The target is a MoaD family protein from Candidatus Thorarchaeota. Its binding site is a largely hydrophobic face of β-strands, bordered by loops and a helix that carry polar and charged side chains.

Target sequence: MTEVFVKLMNKGLKHAEHNKFAFETSENATVRDLINELHEEYRERFEVYLEDKEKRVLRRDTVVIVNGMNMVARKGEKTKLSKGDLIVFMIAAVGG

The starting design is a helical minibinder of 78 residues: SYVERKVEELLEMARNVVREEFPAEAPHLGDISQQQIADGLAAVGIDLREFALITDPDDRDVFAYLVAVTIVDLIRAQ

The predicted pose of the binder on its target:
């Protein structure tokens, strides 16, 4: 297991609940692996980021930041995670 | 103008996030212009002026964090 830090930022969470928390992810995990593991652990709390709960497909407007860099600028969901990484999930509101 | 004031408010929220969560980059905040931030956000499909007009407090927290990350990315790219 590898320890990372996660922030879940979205509607329905109070300001104080945006604080980061520690999460044990699988060895050699990618962002895709983390998405699967976070959904298994948090279910409805994480589902706000998904357009498809069964396939665990992120909404088009979900933004994932790894150590201050949007995953799209790296390898997207294939971006590999290291111990101590900070992964932030947020929804970028678009047109109401 | 109203929009310019809202943009400055969002930018200051973002700078506070950088100071709190990205201390290594915080000394370089003065090196990054608003236009560079706007351009960085636009590159990932985000309109800074549109974001600044959204008043929902939970959305404002999300936007401020995203702007902060953009600032950090710009600082690291120097």

Helix 4 of the binder supplies most of the starting interface. Its V62, Y65, L66 and V69 cover a surface that includes target M9, I65, G68, V88 and M90. Around them, binder E21 forms a salt bridge with target K7, binder D61 hydrogen-bonds to target H15 and H18, and binder R76 hydrogen-bonds to the backbone of target N67.

All structures and binding effects described here are computed, not measured in a laboratory. Each mutant is compared with the parent sequence, meaning the best design up to that point.

## Mutant V69Y

The V69Y mutant is predicted to associate with the target less readily than the parent sequence. The valine, on helix 4, rests against target I65 and G68, whereas the tyrosine version cannot be placed reliably. A large ring probably lacks room where the helix passes so close to the target. Valine stays.

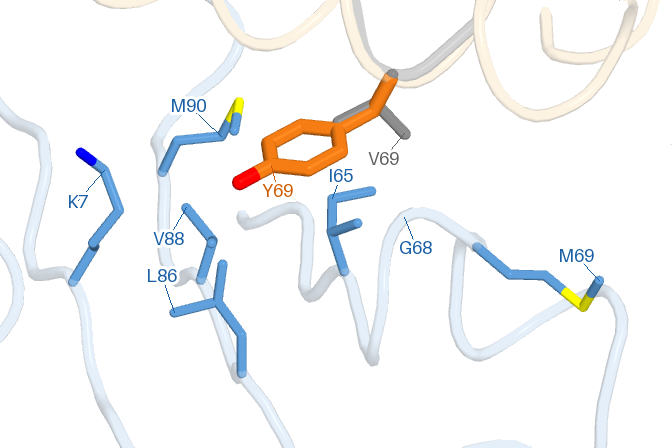
V69Y laid onto the parent's pose near target I65, G68 and M90, with the old side chain gray, the new one orange and target residues blue. Here and below, any dashes link polar atoms that lie close in one sampled model; a bond that most other predictions lack is treated as absent in the text.

## Mutant Y65F

The Y65F substitution is about neutral for predicted binding. Phenylalanine covers the same target residues as tyrosine (K7, M9, V88 and M90), suggesting that the ring matters more than its hydroxyl. Elsewhere, binder E21 and D59 gain salt bridges to target K20 and K11 respectively, while binder D61 stops resting on target H15. Tyrosine is retained.

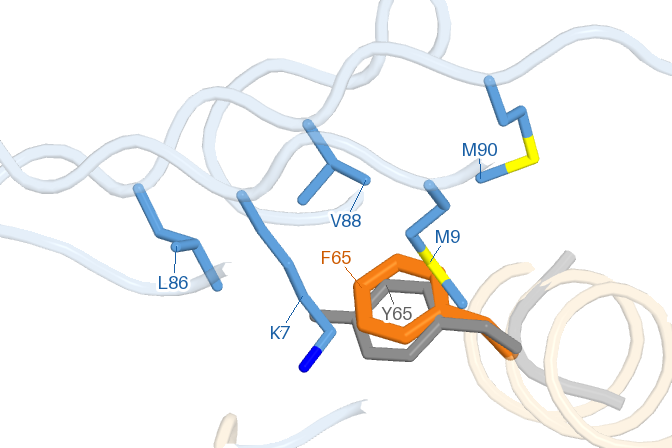
Y65F among target K7, M9, V88 and M90.

## Mutant E21Y/I54H

With E21Y and I54H together, the modelled interaction loses strength against the parent sequence. Tyrosine removes the charge on helix 1 that pairs with target K7, while binder I54 is a loop residue with no lasting target contact. Losing the salt bridge is a plausible cause, but the mutant has no dependable pose and neither substitution is isolated. Both are dropped.

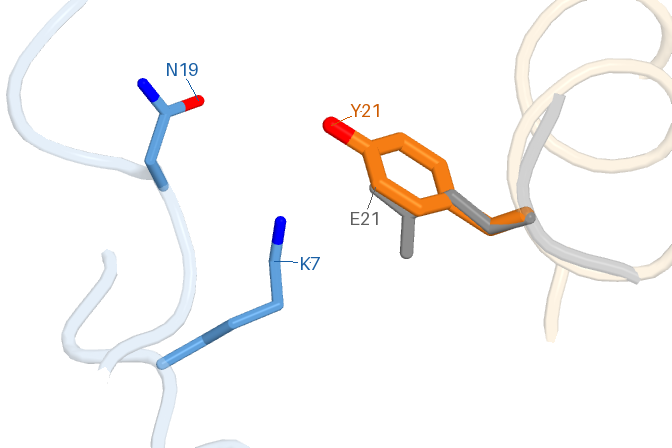
E21Y overlaid on the parent's pose, beside target K7 and N19.

## Mutant F51A

The F51A mutant is predicted to associate far more readily than the parent sequence. Neither residue at this helix 3 position keeps contact with the target, and packing is actually lost between binder D61 and target H15 and between binder Y65 and target K7. The contacts do not explain the gain, though removing a bulky ring might let the binder's helices settle differently. F51A is carried forward.

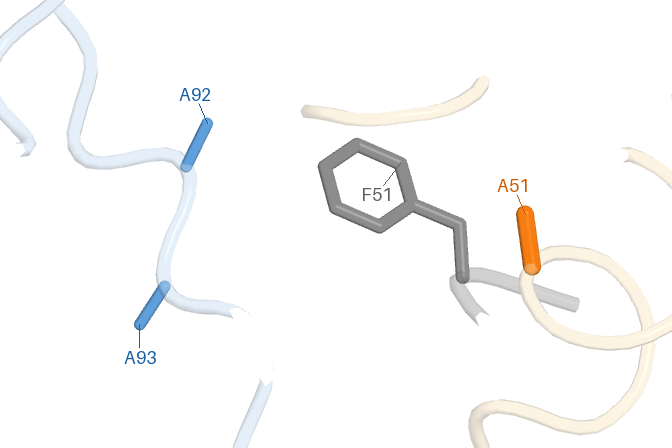
F51A, shown with target A92 and A93.

## Mutant E21D

The E21D substitution helps predicted binding. Aspartate keeps the salt bridge to target K7, adds another to K20 and lies against L86, although binder V62 loses touch with target M9. The shorter side chain seems to hold its negative charge where both lysines can share it. E21D joins the parent sequence.

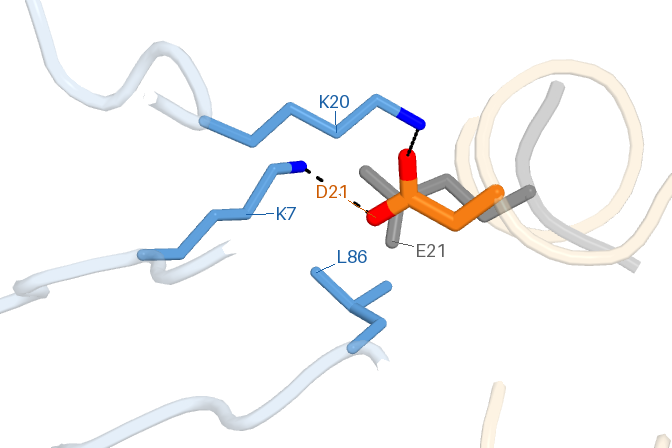
E21D with target K7, K20 and L86.

## Mutant F22Y/D59Q

With F22Y and D59Q, the computed interaction gains strength over the parent sequence. Binder loop residue 22 touches target G68 with either ring. On helix 4, residue 59 trades its salt bridge with target K11 for hydrogen bonds to the backbone of I91 and A93, plus packing against A92 and A93. Binder F63 also reaches target A92, while binder D58 leaves K11.

Glutamine's amide can both donate and accept hydrogen bonds, which suits exposed backbone, but the credit cannot be divided between the substitutions. Both are carried forward.

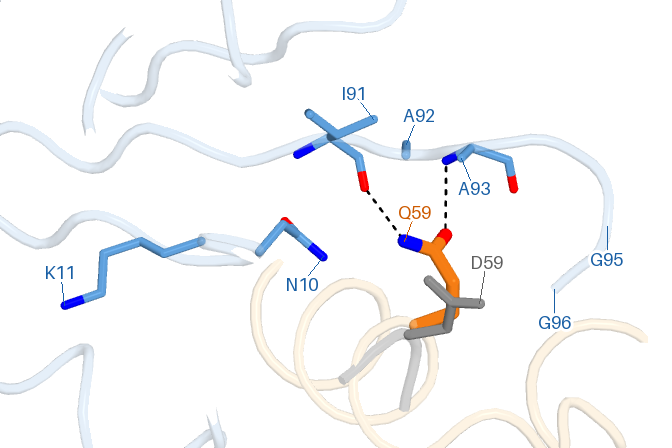
D59Q with target K11, I91, A92 and A93.

## Mutant D56M

The D56M mutant is expected to associate about as readily as the parent sequence. Neither side chain at this loop position engages the target steadily. Binder Y22 picks up target L86 and binder D61 loses target H15, a contact present again in the current parent. The substitution is not kept.

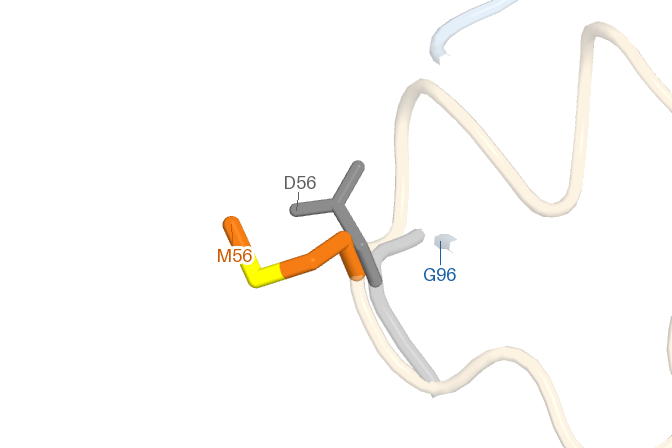
D56M, shown with target G96.

## Mutant Q59G/Y65E

Combining Q59G and Y65E hurts predicted binding severely. Glycine removes the amide that bonds to the backbone of target I91 and A93, and glutamate puts a charge where a ring covered target M9, V88 and M90. Either could be costly, and no trustworthy pose emerges to help distinguish them. The parent sequence stands.

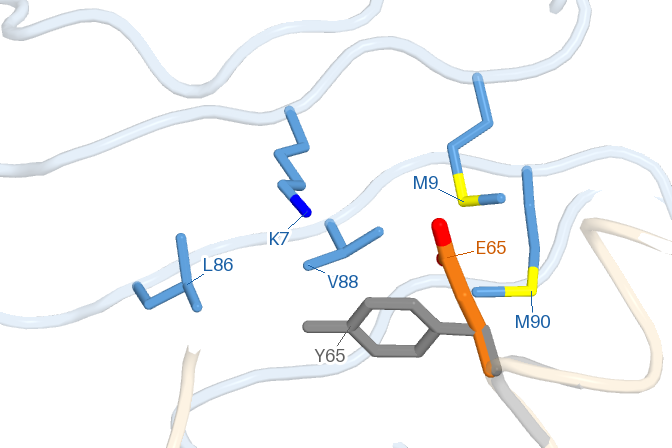
Y65E superimposed on the parent's pose, with target K7, M9, V88 and M90.

## Mutant Q59K/Y65E

With Q59K and Y65E, the modelled interaction loses much of its strength against the parent sequence. Lysine only grazes target A93, the backbone hydrogen bonds disappear, and binder F63 leaves target A92. Glutamate still meets target V88 and M90 and forms a salt bridge with K7, but gives up M9. The new charge pair apparently cannot offset the combined losses, and neither substitution is kept.

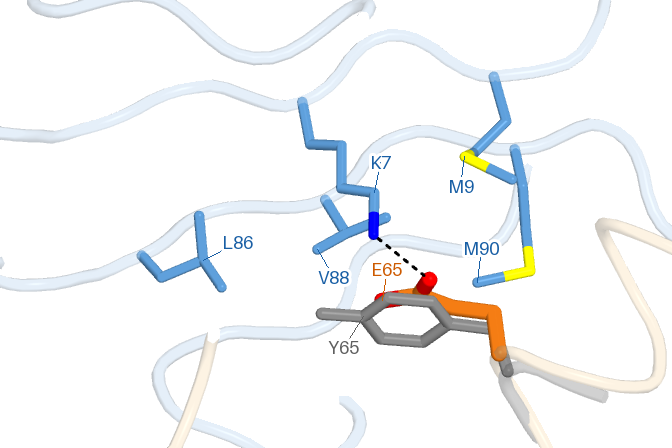
Y65E in the Q59K/Y65E mutant, among target K7, M9, V88 and M90.

## Mutant S33T

The S33T mutant is predicted to associate about as readily as the parent sequence. This binder loop lies away from the target, so the extra methyl group presumably has nothing to engage. Binder D61 loses its contact with target H15 at no evident cost. Serine stays.

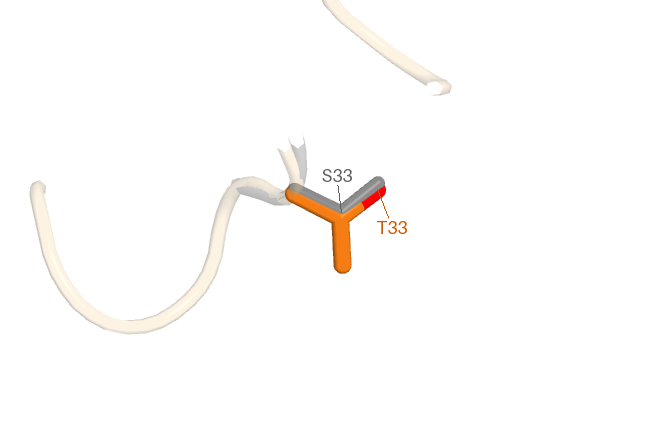
S33T, with no target residue near enough to be drawn.

## Mutant D73N

The D73N substitution is roughly neutral for computed binding. The aspartate on helix 4 has no stable target partner, while asparagine hydrogen-bonds to the backbone of target G68. Binder D61 again parts from target H15. The new bond may do little more than replace one with water, and D73N is not adopted.

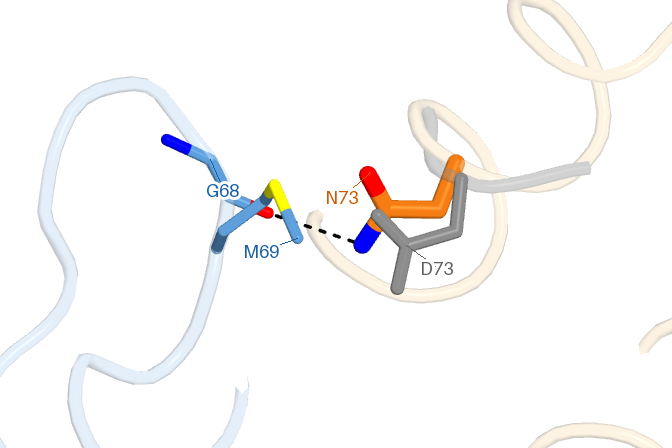
D73N beside target G68 and M69.

## Mutant Y65E/V69S

With Y65E and V69S, the predicted interaction is far weaker than that of the parent sequence. The original side chains together cover target M9, I65, G68, V88 and M90, and the mutant finds no convincing pose. Polar replacements probably suit this hydrophobic surface poorly, though their separate effects are unknown. Both are discarded.

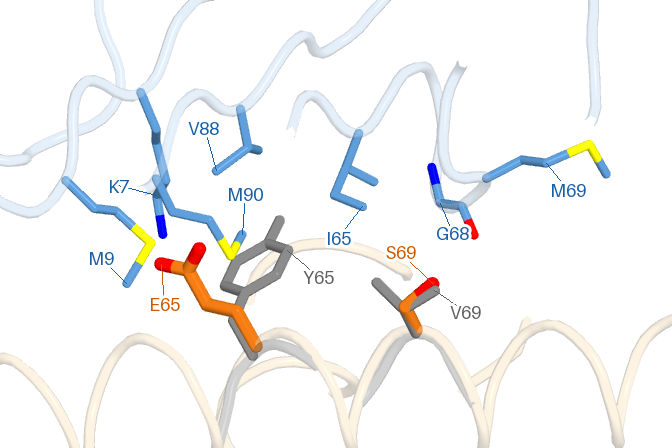
Y65E and V69S laid onto the parent's pose, with target M9, I65, G68, V88 and M90.

## Mutant Q59K

The mutant carrying Q59K alone is predicted to associate less readily than the parent sequence. Lysine keeps none of glutamine's hold on target I91, A92 and A93. Binder F63 and D61 lose target A92 and H15 respectively, although binder D58 regains target K11. The decline supports a role for the amide, and because it is milder than with Q59K/Y65E, Y65E appears to carry its own cost. Glutamine stays.

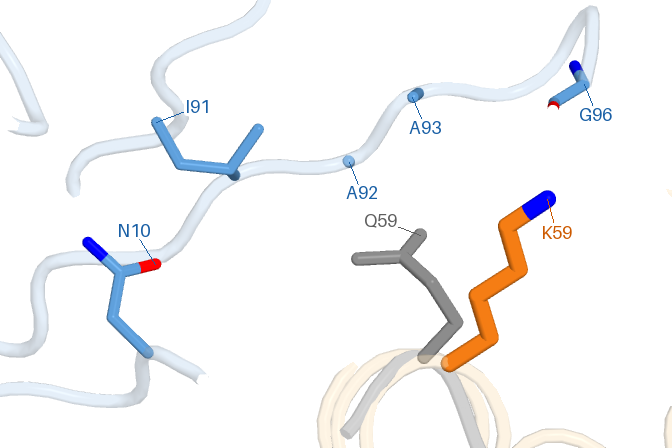
Q59K near target I91, A92 and A93.

## Mutant D56H

The D56H substitution is essentially neutral for predicted binding. Like aspartate and methionine, histidine makes no persistent target contact from this loop, and the rest of the interface is unchanged. The parent sequence is retained.

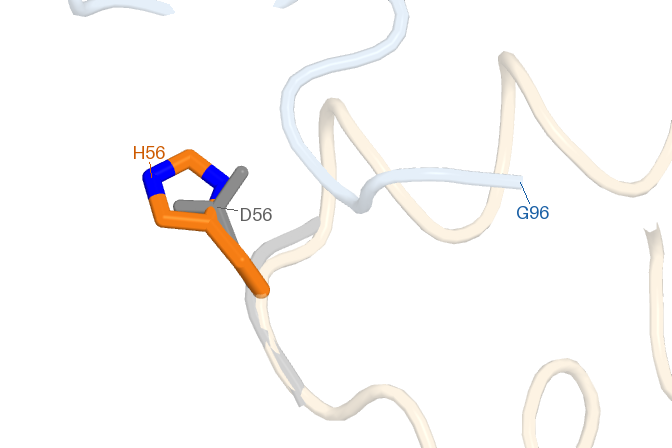
D56H, shown with target G96.

## Mutant Q59L

The modelled interaction of the Q59L mutant loses a great deal of strength against the parent sequence. Leucine is similar to glutamine in bulk, but its side chain cannot hydrogen-bond to the backbone of target I91 and A93. The position therefore seems to need suitable polar groups. With no reliable pose, it is unclear why leucine fares worse than lysine. Q59L is dropped.

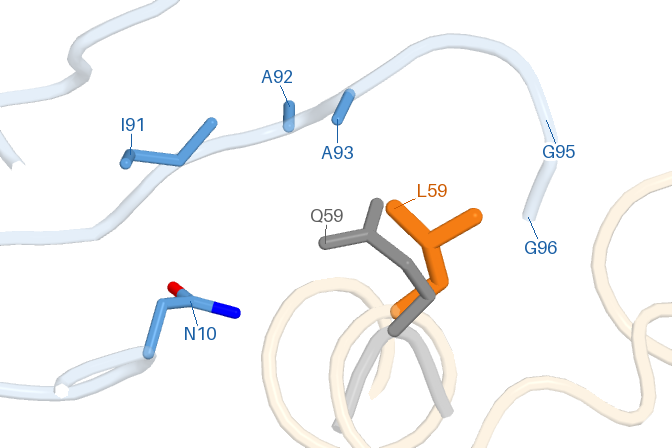
Q59L overlaid on the parent's pose, near target I91, A92 and A93.

## Mutant D58S/D61A

The mutant with D58S and D61A is expected to associate about as readily as the parent sequence. On helix 4, residue 58 goes from brushing target N10 and L13 to hydrogen-bonding with N10, while residue 61 leaves target H15 and only skims M9. Binder Y22 gains target L86. Either both aspartates are dispensable or small effects cancel. Neither substitution is kept.

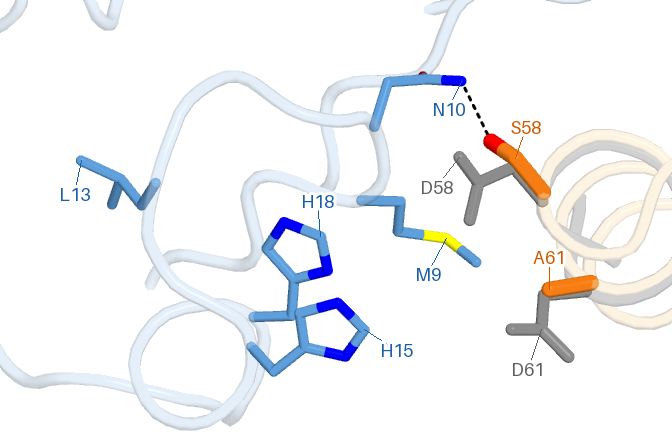
D58S and D61A with target M9, N10, L13, H15 and H18.

## Mutant V62Q/V69S

Together, V62Q and V69S greatly hurt predicted binding. Binder V62 lies against target M90, I91 and A92; glutamine keeps M90 and hydrogen-bonds to N10 and the I91 backbone. Binder residue 69 exchanges its packing against target I65 and G68 for a hydrogen bond to the G68 backbone.

The binder also shifts, and its Q59 loses the bonds to target I91 and A93 and the contact with A92. The new polar contacts seem a poor trade for the original fit, though neither substitution can be blamed alone. Both valines stay.

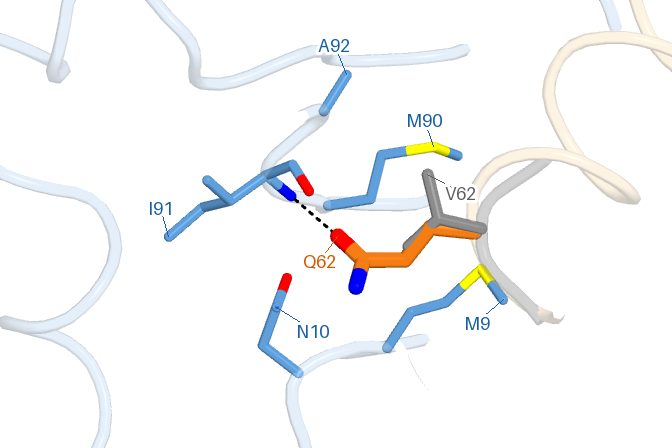
V62Q among target N10, M90, I91 and A92.

## Mutant D58S

With D58S alone, the computed interaction keeps roughly the strength of the parent sequence. Aspartate has only glancing contact with target N10 and L13, and serine scarcely reaches N10, without the hydrogen bond seen alongside D61A. Binder D61 also loses target H15. This edge of the interface appears to contribute little, and aspartate remains.

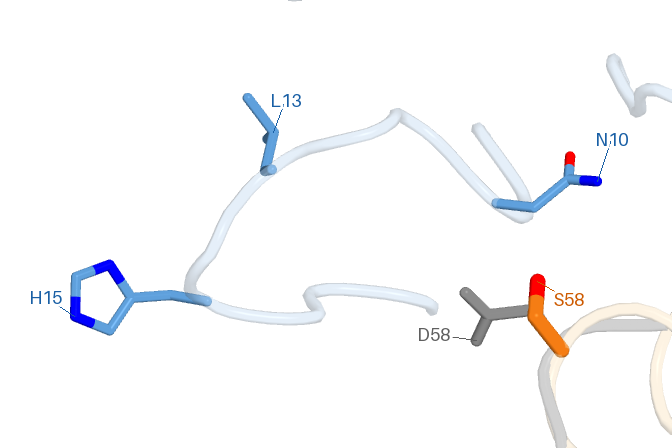
D58S near target N10, L13 and H15.

## Mutant D56L

The D56L mutant is predicted to associate about as readily as the parent sequence. Leucine, like the aspartate it replaces, finds no lasting partner on the target, which probably explains why this loop position accepts such different side chains. It is not carried forward.

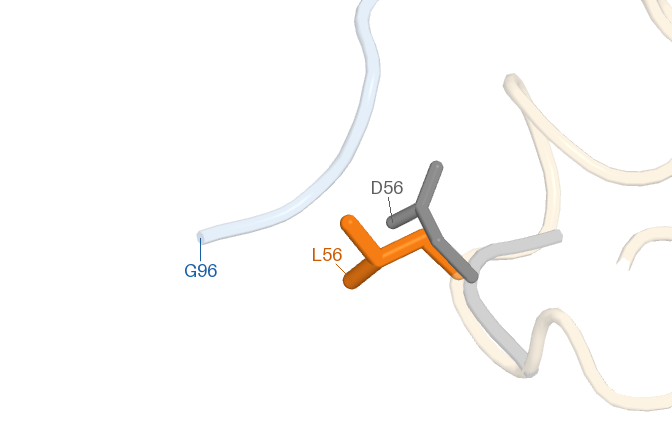
D56L, shown with target G96.

## What the target wants

The best design overall carries E21D, F22Y, F51A and D59Q. It is predicted to bind far better than the starting design, and its interface is modelled with confidence.

Final sequence: SYVERKVEELLEMARNVVREDYPAEAPHLGDISQQQIADGLAAVGIDLREAALITDPDQRDVFAYLVAVTIVDLIRAQ

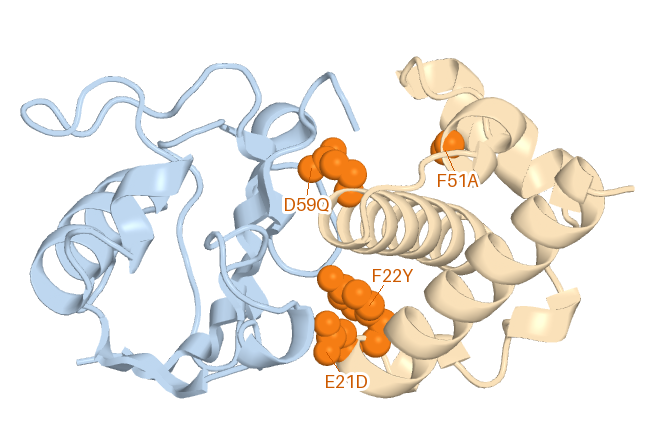
The whole final complex, with the target pale blue, the binder pale orange and the side chains that differ from the start as orange spheres.

The predictions favor a hydrophobic face on binder helix 4, with V62, Y65, L66 and V69 covering the target surface around I65, V88 and M90. Binder position 65 suits an aromatic ring, either tyrosine or phenylalanine, and positions 62 and 69 do best with compact valines among the residues tried. Tyrosine at 69 is disfavored, as is every tested combination that puts glutamate, glutamine or serine on this face, even when new salt bridges or hydrogen bonds form.

At the rim, the predictions favor aspartate at binder position 21, paired with target K7 and K20. They also favor glutamine at binder position 59, bonded to the backbone of target I91 and A93, with lysine and especially leucine to be avoided there. Binder Y22, F63 and R76 meet target G68, A92 and N67 respectively, but their individual contributions are untested.

Outside the direct contacts, alanine is strongly preferred to phenylalanine at binder position 51, for reasons the interface does not reveal. The substitutions tried at binder positions 33, 56, 58, 61 and 73 leave predicted binding about the same, so these look like the places with most freedom.